The target is a UBC-like protein from the fungus Glarea lozoyensis, and the binder is a 71-residue minibinder.

Target sequence: MPAVIPRPFKLLEELEEGEKGSGDTYTSLGLADGDDMQMVNWNGTILGPPHSVHENRIYSLRIIAPLPNPNKKTAQYPKGTPGYPVERPEVYFVNQINLPCVNPETGFVNQEQLAGVENWSQNLSMSRILIALRNSMGLPANKKRPQPAEGSTYKQ

Starting binder: QNKSRRDLRRRILIFRILAFFLKELLENGGNPSDIEVAEKLLRKFFKDGDFPDDFREEFDEFLKIIKEKAQ

Modelled complex:
Amino acid sequence: MPAVIPRPFKLLEELEEGEKGSGDTYTSLGLADGDDMQMVNWNGTILGPPHSVHENRIYSLRIIAPLPNPNKKTAQYPKGTPGYPVERPEVYFVNQINLPCVNPETGFVNQEQLAGVENWSQNLSMSRILIALRNSMGLPANKKRPQPAEGSTYKQ
Amino acid sequence: QNKSRRDLRRRILIFRILAFFLKELLENGGNPSDIEVAEKLLRKFFKDGDFPDDFREEFDEFLKIIKEKAQ
């Protein structure tokens, strides 16, 4: 069995990567609360790709790296959920977007419909999800889809 | 806020996350290789950081306590 990456190690790596950037990046990632020792709540941004209806739009996202929860028992985790990075993160758009993998009422991202991250593994990351979302915006099937007004947001 | 102060706050947060994780591993009989990695990262991070002198005293006392619990 492959060893589980400890949550603090994984999240500190992602925090450091977000702080440095990867140079020529069109996504960003950081903690929502700079004092959050549990590193649960994150903010992401995506610059809409060129040659699409999303061009020059800046999308804000909310990302949740779930904690282990021994009281939350599911068919996949009958003894309780293990938390990120064994579990995938929860991802929500803050700005409204018309994209097939995004719930048009809530902004929730159905990652199973998102190429590159549909089969979650602890070696993936929150940044990989942001990149996959930007790539999806640029797909021929998606790049001309009518969009909500720029700057509009989902109800909190 | 001054960029230097935000940088110090971030370094303190990272240190405390690692220190808390190491403490939990020792108290709960965690994986020995994770304990070794956590302690190594904590020591390297503190050595490479620019922390105030009174914080260095806190760090040294914490390491002493951690080593006593590991016995």

Nobody has made or tested any binder described here; every structure, contact and effect on binding is a computed prediction.

The first candidate carries I17V + V37Y. In the starting design, I17 sits on the binder's helix 1 and touches the target's L12, M37 and M39, while V37 on helix 2 rests against the target's F9. The calculation favors this candidate, and it becomes the running best. V17 keeps all three of its predecessor's contacts, and Y37 still lies on F9. The binder's R10 also gains a salt bridge with the target's E16. Tyrosine offers F9 a larger, aromatic partner, which may help, but the two substitutions arrive together and their shares can't be separated.

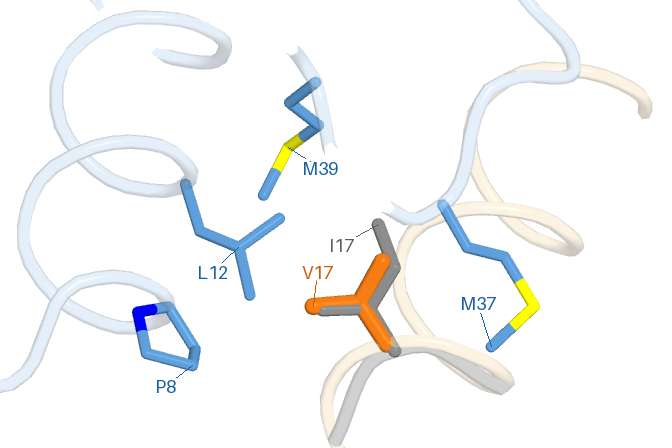
Close-up of I17V near the target's L12, M37 and M39, with the old side chain in gray, the new one in orange and the target's residues in blue. Dashes in these pictures mark polar contacts in a single prediction; the text follows the consensus of the predictions, so the two can differ.

The next candidate makes L18I + D34S. L18, on helix 1, touches the target's F9 and L12; D34, on helix 2, also lies against F9. This pair is strongly disfavored by the calculation, so the running best stands. The model no longer places the binder reliably, leaving no new contacts to read. Leucine and isoleucine are equally greasy and differ only in shape, while serine removes a negative charge. Nothing here shows which change matters more.

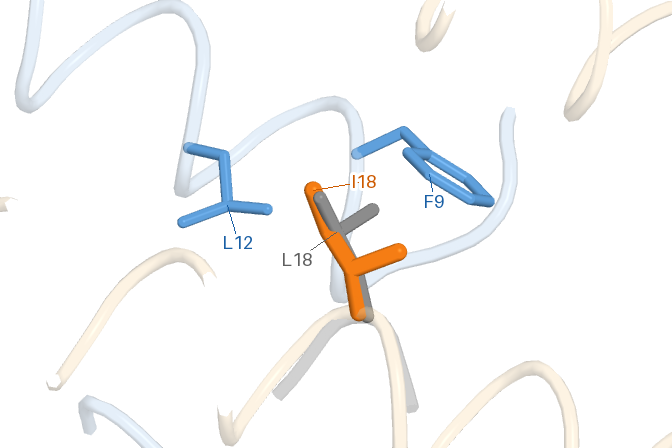
Close-up of L18I beside the target's F9 and L12.

I14T + L41F comes next. I14 on helix 1 touches the target's L12, and L41 on helix 2 rests against F9. The candidate is strongly disfavored, and the running best is unchanged. Both new residues keep those contacts, but the surroundings shift: R10 now lies on the target's L15 and loses its salt bridge with E16, the binder's L13 leaves D35, and D34 leaves F9. Threonine is smaller and more polar than isoleucine, so it is probably a poorer match for greasy L12.

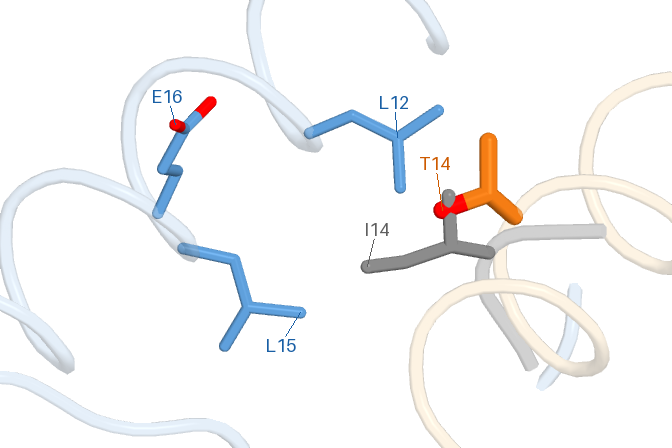
Close-up of I14T with the target's L12, L15 and E16.

Another candidate combines L13F + K69Q. L13, on helix 1, touches the target's D35 and M37; K69, far along on helix 3, has no steady contact with the target. The calculation disfavors the pair, and the running best stays. Yet F13 reaches much further than leucine did, touching the target's L15, L31, G34, D35, D36, M37 and M39. Meanwhile R10 moves onto L15 and gives up its salt bridge with E16. An arginine left without its acidic partner may cost more than the extra contacts return.

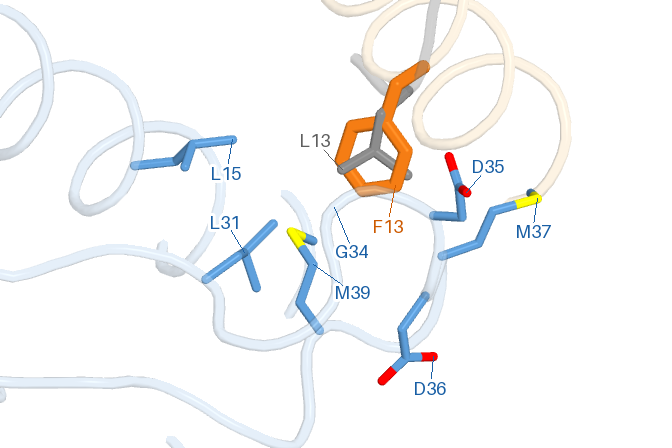
Close-up of L13F among the target's L15, L31, G34, D35, D36, M37 and M39.

V17H + A38N follows. V17 touches the target's L12, M37 and M39 from helix 1, and A38 on helix 2 rests against F9. The calculation strongly disfavors this candidate, which is set aside. No dependable placement survives, so there are no new contacts to describe. Both newcomers are larger and more polar than the residues they replace, and both face mostly greasy target side chains, which plausibly explains the loss.

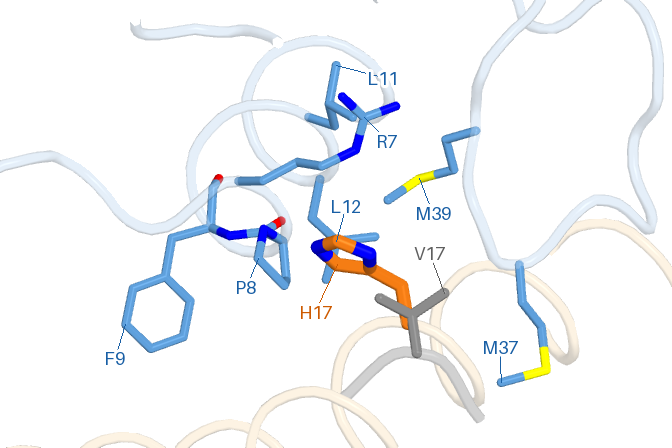
Close-up of V17H, laid onto the earlier design's pose, near the target's F9, L12, M37 and M39.

L13F appears again in the next candidate, now as L13F + I14T. In the running best, L13 touches the target's D35 and M37, and its helix 1 neighbor I14 touches L12. The result is disfavored, and the running best remains. F13 again spreads widely, over L15, L31, D35, D36, M37 and M39, while T14 stays on L12. R10 again loses its salt bridge with E16, and D34 leaves F9. The lost charge pairing and the more polar T14 may both weigh against the broader aromatic contact.

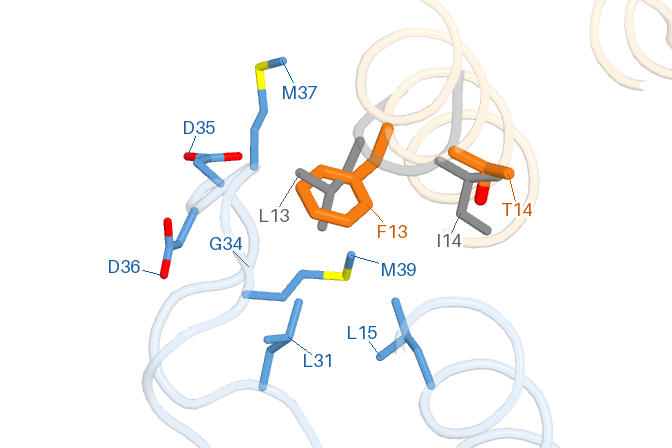
Close-up of L13F + I14T with the target's L15, L31, D35, D36, M37 and M39.

The next candidate carries N2H + A38G. N2, near the start of helix 1, has no steady contact with the target, and A38 on helix 2 rests against F9. This one is favored by the calculation and becomes the running best. H2 still makes no steady contact, and G38 only grazes F9. The gains lie elsewhere: I14 now also touches the target's L15, Y37 forms a hydrogen bond to E13, and K44 on helix 2 forms a salt bridge with E13. Glycine's small size may let helix 2 settle closer, though the contacts don't prove it.

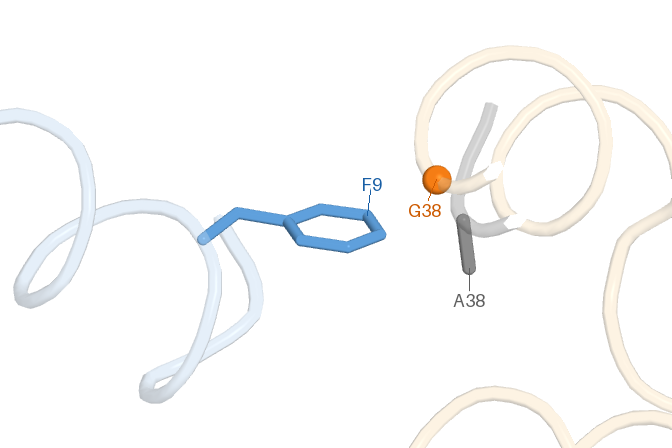
Close-up of A38G beside the target's F9.

Now R10L + L13F is tried. R10 on helix 1 touches the target's L15 and E19 and holds a salt bridge with E16; L13 touches D35 and M37. The calculation favors the candidate, which is carried forward as the running best. L10 keeps L15 and E19, and F13 again covers L15, L31, G34, D35, D36, M37 and M39. I14 adds E16, L25 adds F9 and D34 adds P6. In exchange, R9 loses a salt bridge with D35, R16 leaves M37 and V17 leaves M39. Leucine has no charge to satisfy, which may be why it sits more comfortably than arginine beside F13.

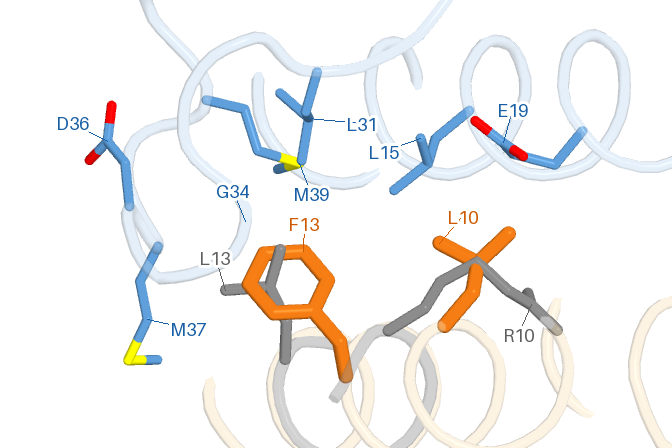
Close-up of R10L + L13F with the target's L15, E19, L31, G34, D36, M37 and M39.

D34S + L41F is the following candidate. On helix 2, D34 now touches the target's P6, and L41 touches F9 and E13. It is strongly disfavored, and the running best holds. The model gives no trustworthy placement. Each substitution has already appeared in a strongly disfavored candidate with a different partner, so suspicion falls on both. Phenylalanine is bulkier than leucine and may not fit the space at position 41.

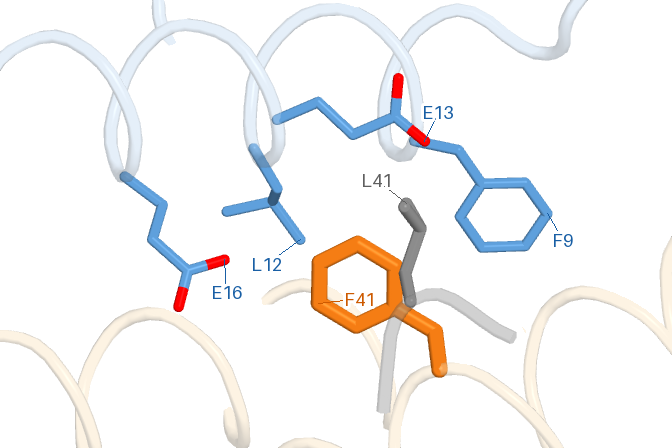
Close-up of L41F with the target's F9, L12, E13 and E16.

The next candidate pairs R5P + F20Q, both on helix 1. R5 has no steady contact with the target, whereas F20 lies against M37. The calculation strongly disfavors the pair, and nothing is carried forward. The binder can't be placed with any confidence. Proline is a poor fit within a helix, and glutamine swaps a greasy aromatic ring for a polar chain next to M37; either could contribute.

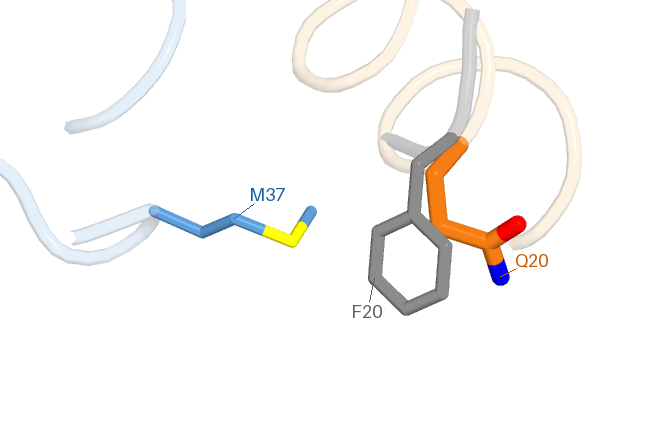
Close-up of F20Q, laid onto the earlier design's pose, beside the target's M37.

F21S + L41A comes next. F21 on helix 1 touches the target's P8, and L41 on helix 2 touches F9 and E13. The candidate is strongly disfavored, leaving the running best in place, and again the predicted placement is unreliable. Both substitutions shrink a greasy side chain, and serine adds polarity as well, so the likely cost is lost hydrophobic surface against P8 and F9.

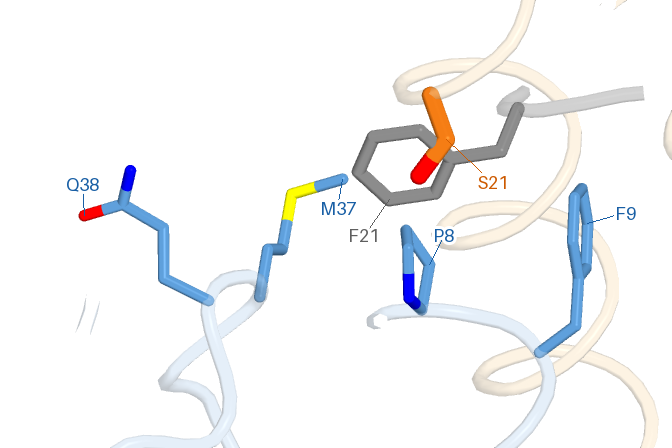
Close-up of F21S with the target's P8, F9, M37 and Q38.

Another helix 1 pair is I14T + F20Q. I14 touches the target's L12, L15 and E16, and F20 touches M37. This candidate is disfavored, though less severely than the previous one, and the running best stays. T14 retains only L12, while Q20 remains on M37. F21 gains P6 and D34 gains F9, but L25 leaves F9, and Y37 leaves M1 and P2. Threonine's smaller side chain probably accounts for the narrower reach at position 14.

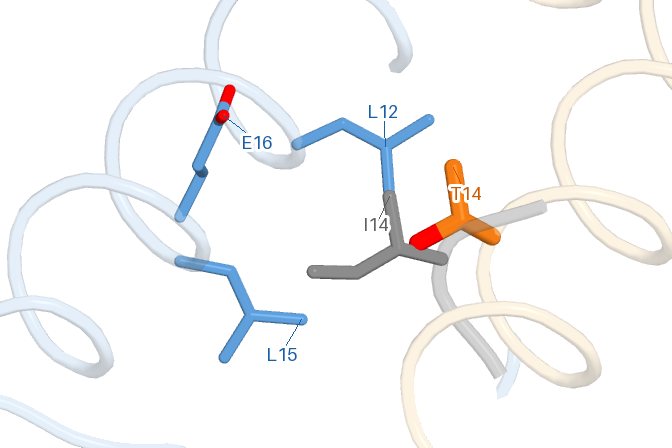
Close-up of I14T with the target's L12, L15 and E16.

F20Q is next joined to L41F. F20 rests on the target's M37, and L41 touches F9 and E13. The calculation strongly disfavors the combination, so the running best is kept. No reliable placement emerges. A polar chain facing M37 and a bulkier one facing F9 are both plausible burdens, and this candidate can't rank them.

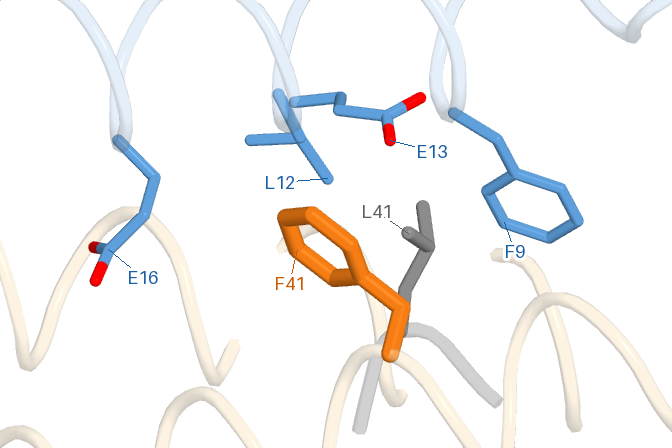
Close-up of L41F, laid onto the earlier design's pose, with the target's F9, L12, E13 and E16.

The following candidate has L18F + F20Q. L18 on helix 1 touches the target's F9 and L12, and F20 touches M37. It too is strongly disfavored and not carried forward, with no confident set of new contacts. Phenylalanine is larger than leucine, and may be too large for the space L18 occupies, while glutamine brings polarity to a greasy spot.

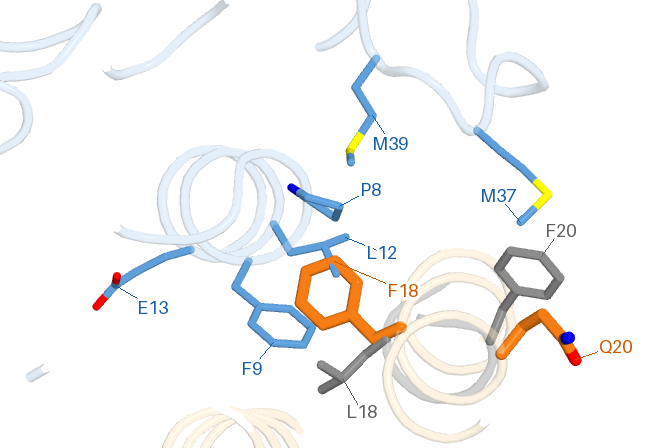
Close-up of L18F + F20Q, laid onto the earlier design's pose, with the target's P8, F9, L12, E13, M37 and M39.

F21M + L22F changes two neighbors on helix 1. F21 touches the target's P8, and L22 makes only slight contact with F9. The calculation strongly disfavors this candidate, and the running best is retained. M21 still touches P8, but F22 has no steady contact. L10 gains E16 and Y37 gains P6, while I14 loses L15, L25 loses F9 and Y37 loses M1. Methionine is greasy but not aromatic, which may matter at position 21; the contacts alone don't explain so large a drop.

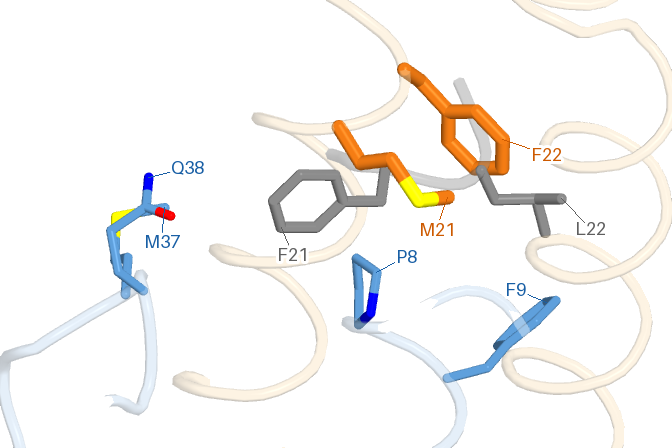
Close-up of F21M + L22F with the target's P8, F9, M37 and Q38.

Next is F13V + V17A. F13 touches the target's L15, L31, G34, D35, D36, M37 and M39, and V17 touches L12 and M37. The pair is strongly disfavored, and the running best stands. V13 makes no steady contact at all, and A17 keeps only L12. L10 also leaves L15, and F20 leaves M37. Both new side chains are smaller, and the likeliest reason for the loss is simply that they can't cover the same surface.

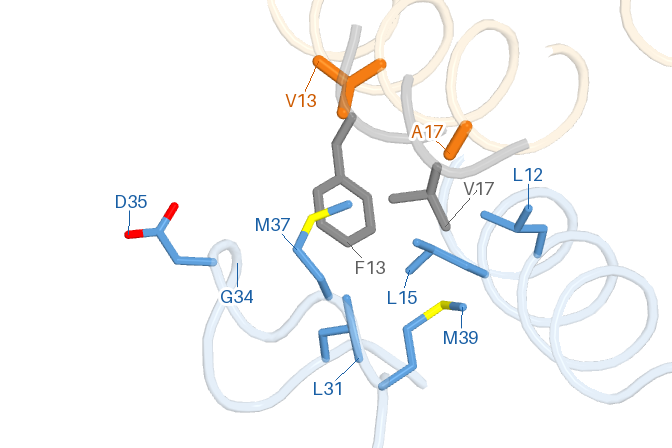
Close-up of F13V + V17A with the target's L12, L15, L31, G34, D35, M37 and M39.

The same two positions change again in F13W + V17Y. As before, F13 spans the target's stretch from L31 through M39 and touches L15, while V17 rests on L12 and M37. The calculation strongly disfavors this candidate as well, and the running best is unchanged. No dependable placement results. Both side chains are now larger than the ones they replace, so crowding is a reasonable inference, though it can't be assigned to one position.

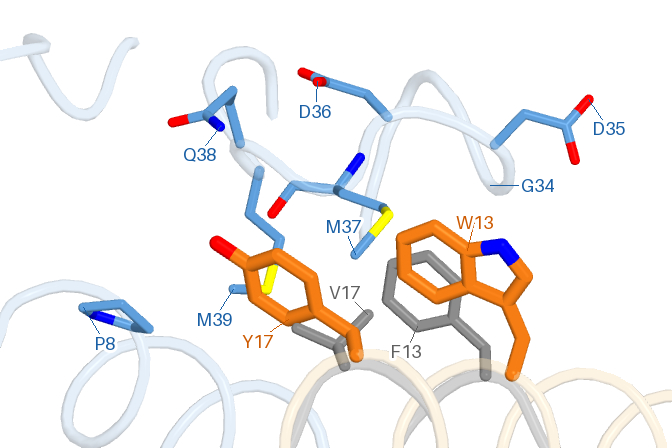
Close-up of F13W + V17Y, laid onto the earlier design's pose, with the target's P8, G34, D35, D36, M37, Q38 and M39.

L10Y + I14F is then tried on helix 1. L10 touches the target's L15 and E19; I14 touches L12, L15 and E16. The candidate is disfavored, and the running best remains. Y10 keeps both of its predecessor's contacts, but F14 holds only L12. On helix 2, F45 loses L12, E13 and E16. The larger side chains may push that neighboring helix away from the target.

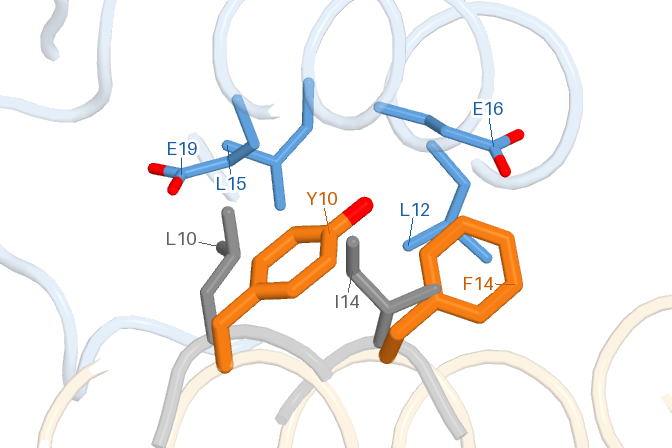
Close-up of L10Y + I14F with the target's L12, L15, E16 and E19.

That is the last candidate, so the overall best is the design reached with R10L + L13F. It differs from the start by N2H, R10L, L13F, I17V, V37Y and A38G, and the calculation favors it strongly over the starting design.

Final binder: QHKSRRDLRLRIFIFRVLAFFLKELLENGGNPSDIEYGEKLLRKFFKDGDFPDDFREEFDEFLKIIKEKAQ

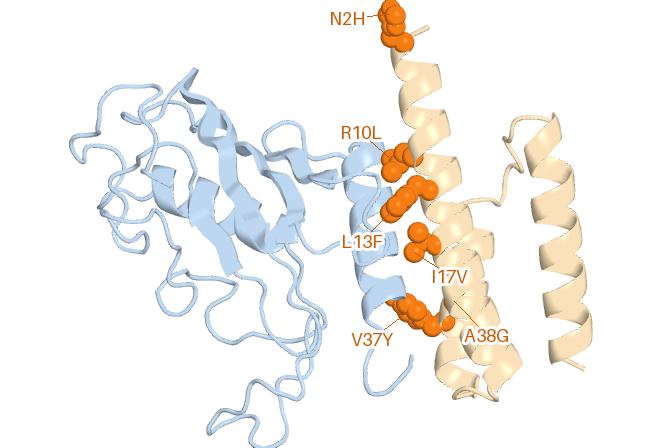
The whole final complex, with the target in pale blue, the binder in pale orange and the side chains that differ from the start shown as orange spheres.

What the predictions favor for this target is a mostly greasy face on helix 1, backed by helix 2. Substitutions always arrive in pairs here, so each lesson is a leaning rather than proof.

At position 13, phenylalanine reaches across the target's L15 and its L31 to M39 stretch. It is favored alongside L10 but disfavored in the two candidates that keep R10, so its value seems to depend on its neighbors. Valine and tryptophan both do badly there, each with a change at 17. Position 10 suits leucine, against L15 and E19. Position 14 favors isoleucine: threonine appears in three disfavored candidates and phenylalanine in one. Position 17 favors a mid-sized greasy residue, since histidine, alanine and tyrosine all sit in strongly disfavored pairs.

Leucine at 18 and phenylalanine at 20 and 21 are also best kept, facing F9 and L12, M37, and P8 respectively. On helix 2, the predictions favor tyrosine at 37, which touches M1, P2, I5 and F9 and hydrogen-bonds to E13, along with leucine at 41 against F9 and E13. Keeping D34 looks prudent, though its contacts don't say why. K44 gives acidic E13 an opposite charge, and F45 adds greasy contact near L12. Glycine at 38 is tolerated and possibly helpful.

What to avoid is polar side chains against the target's F9, L12 and M37, and changes of size at positions that already fit, whether by trimming or by adding bulk. A larger residue can gain contacts and still lose overall if it costs a neighbor its partner, so each substitution is best judged together with the residues around it.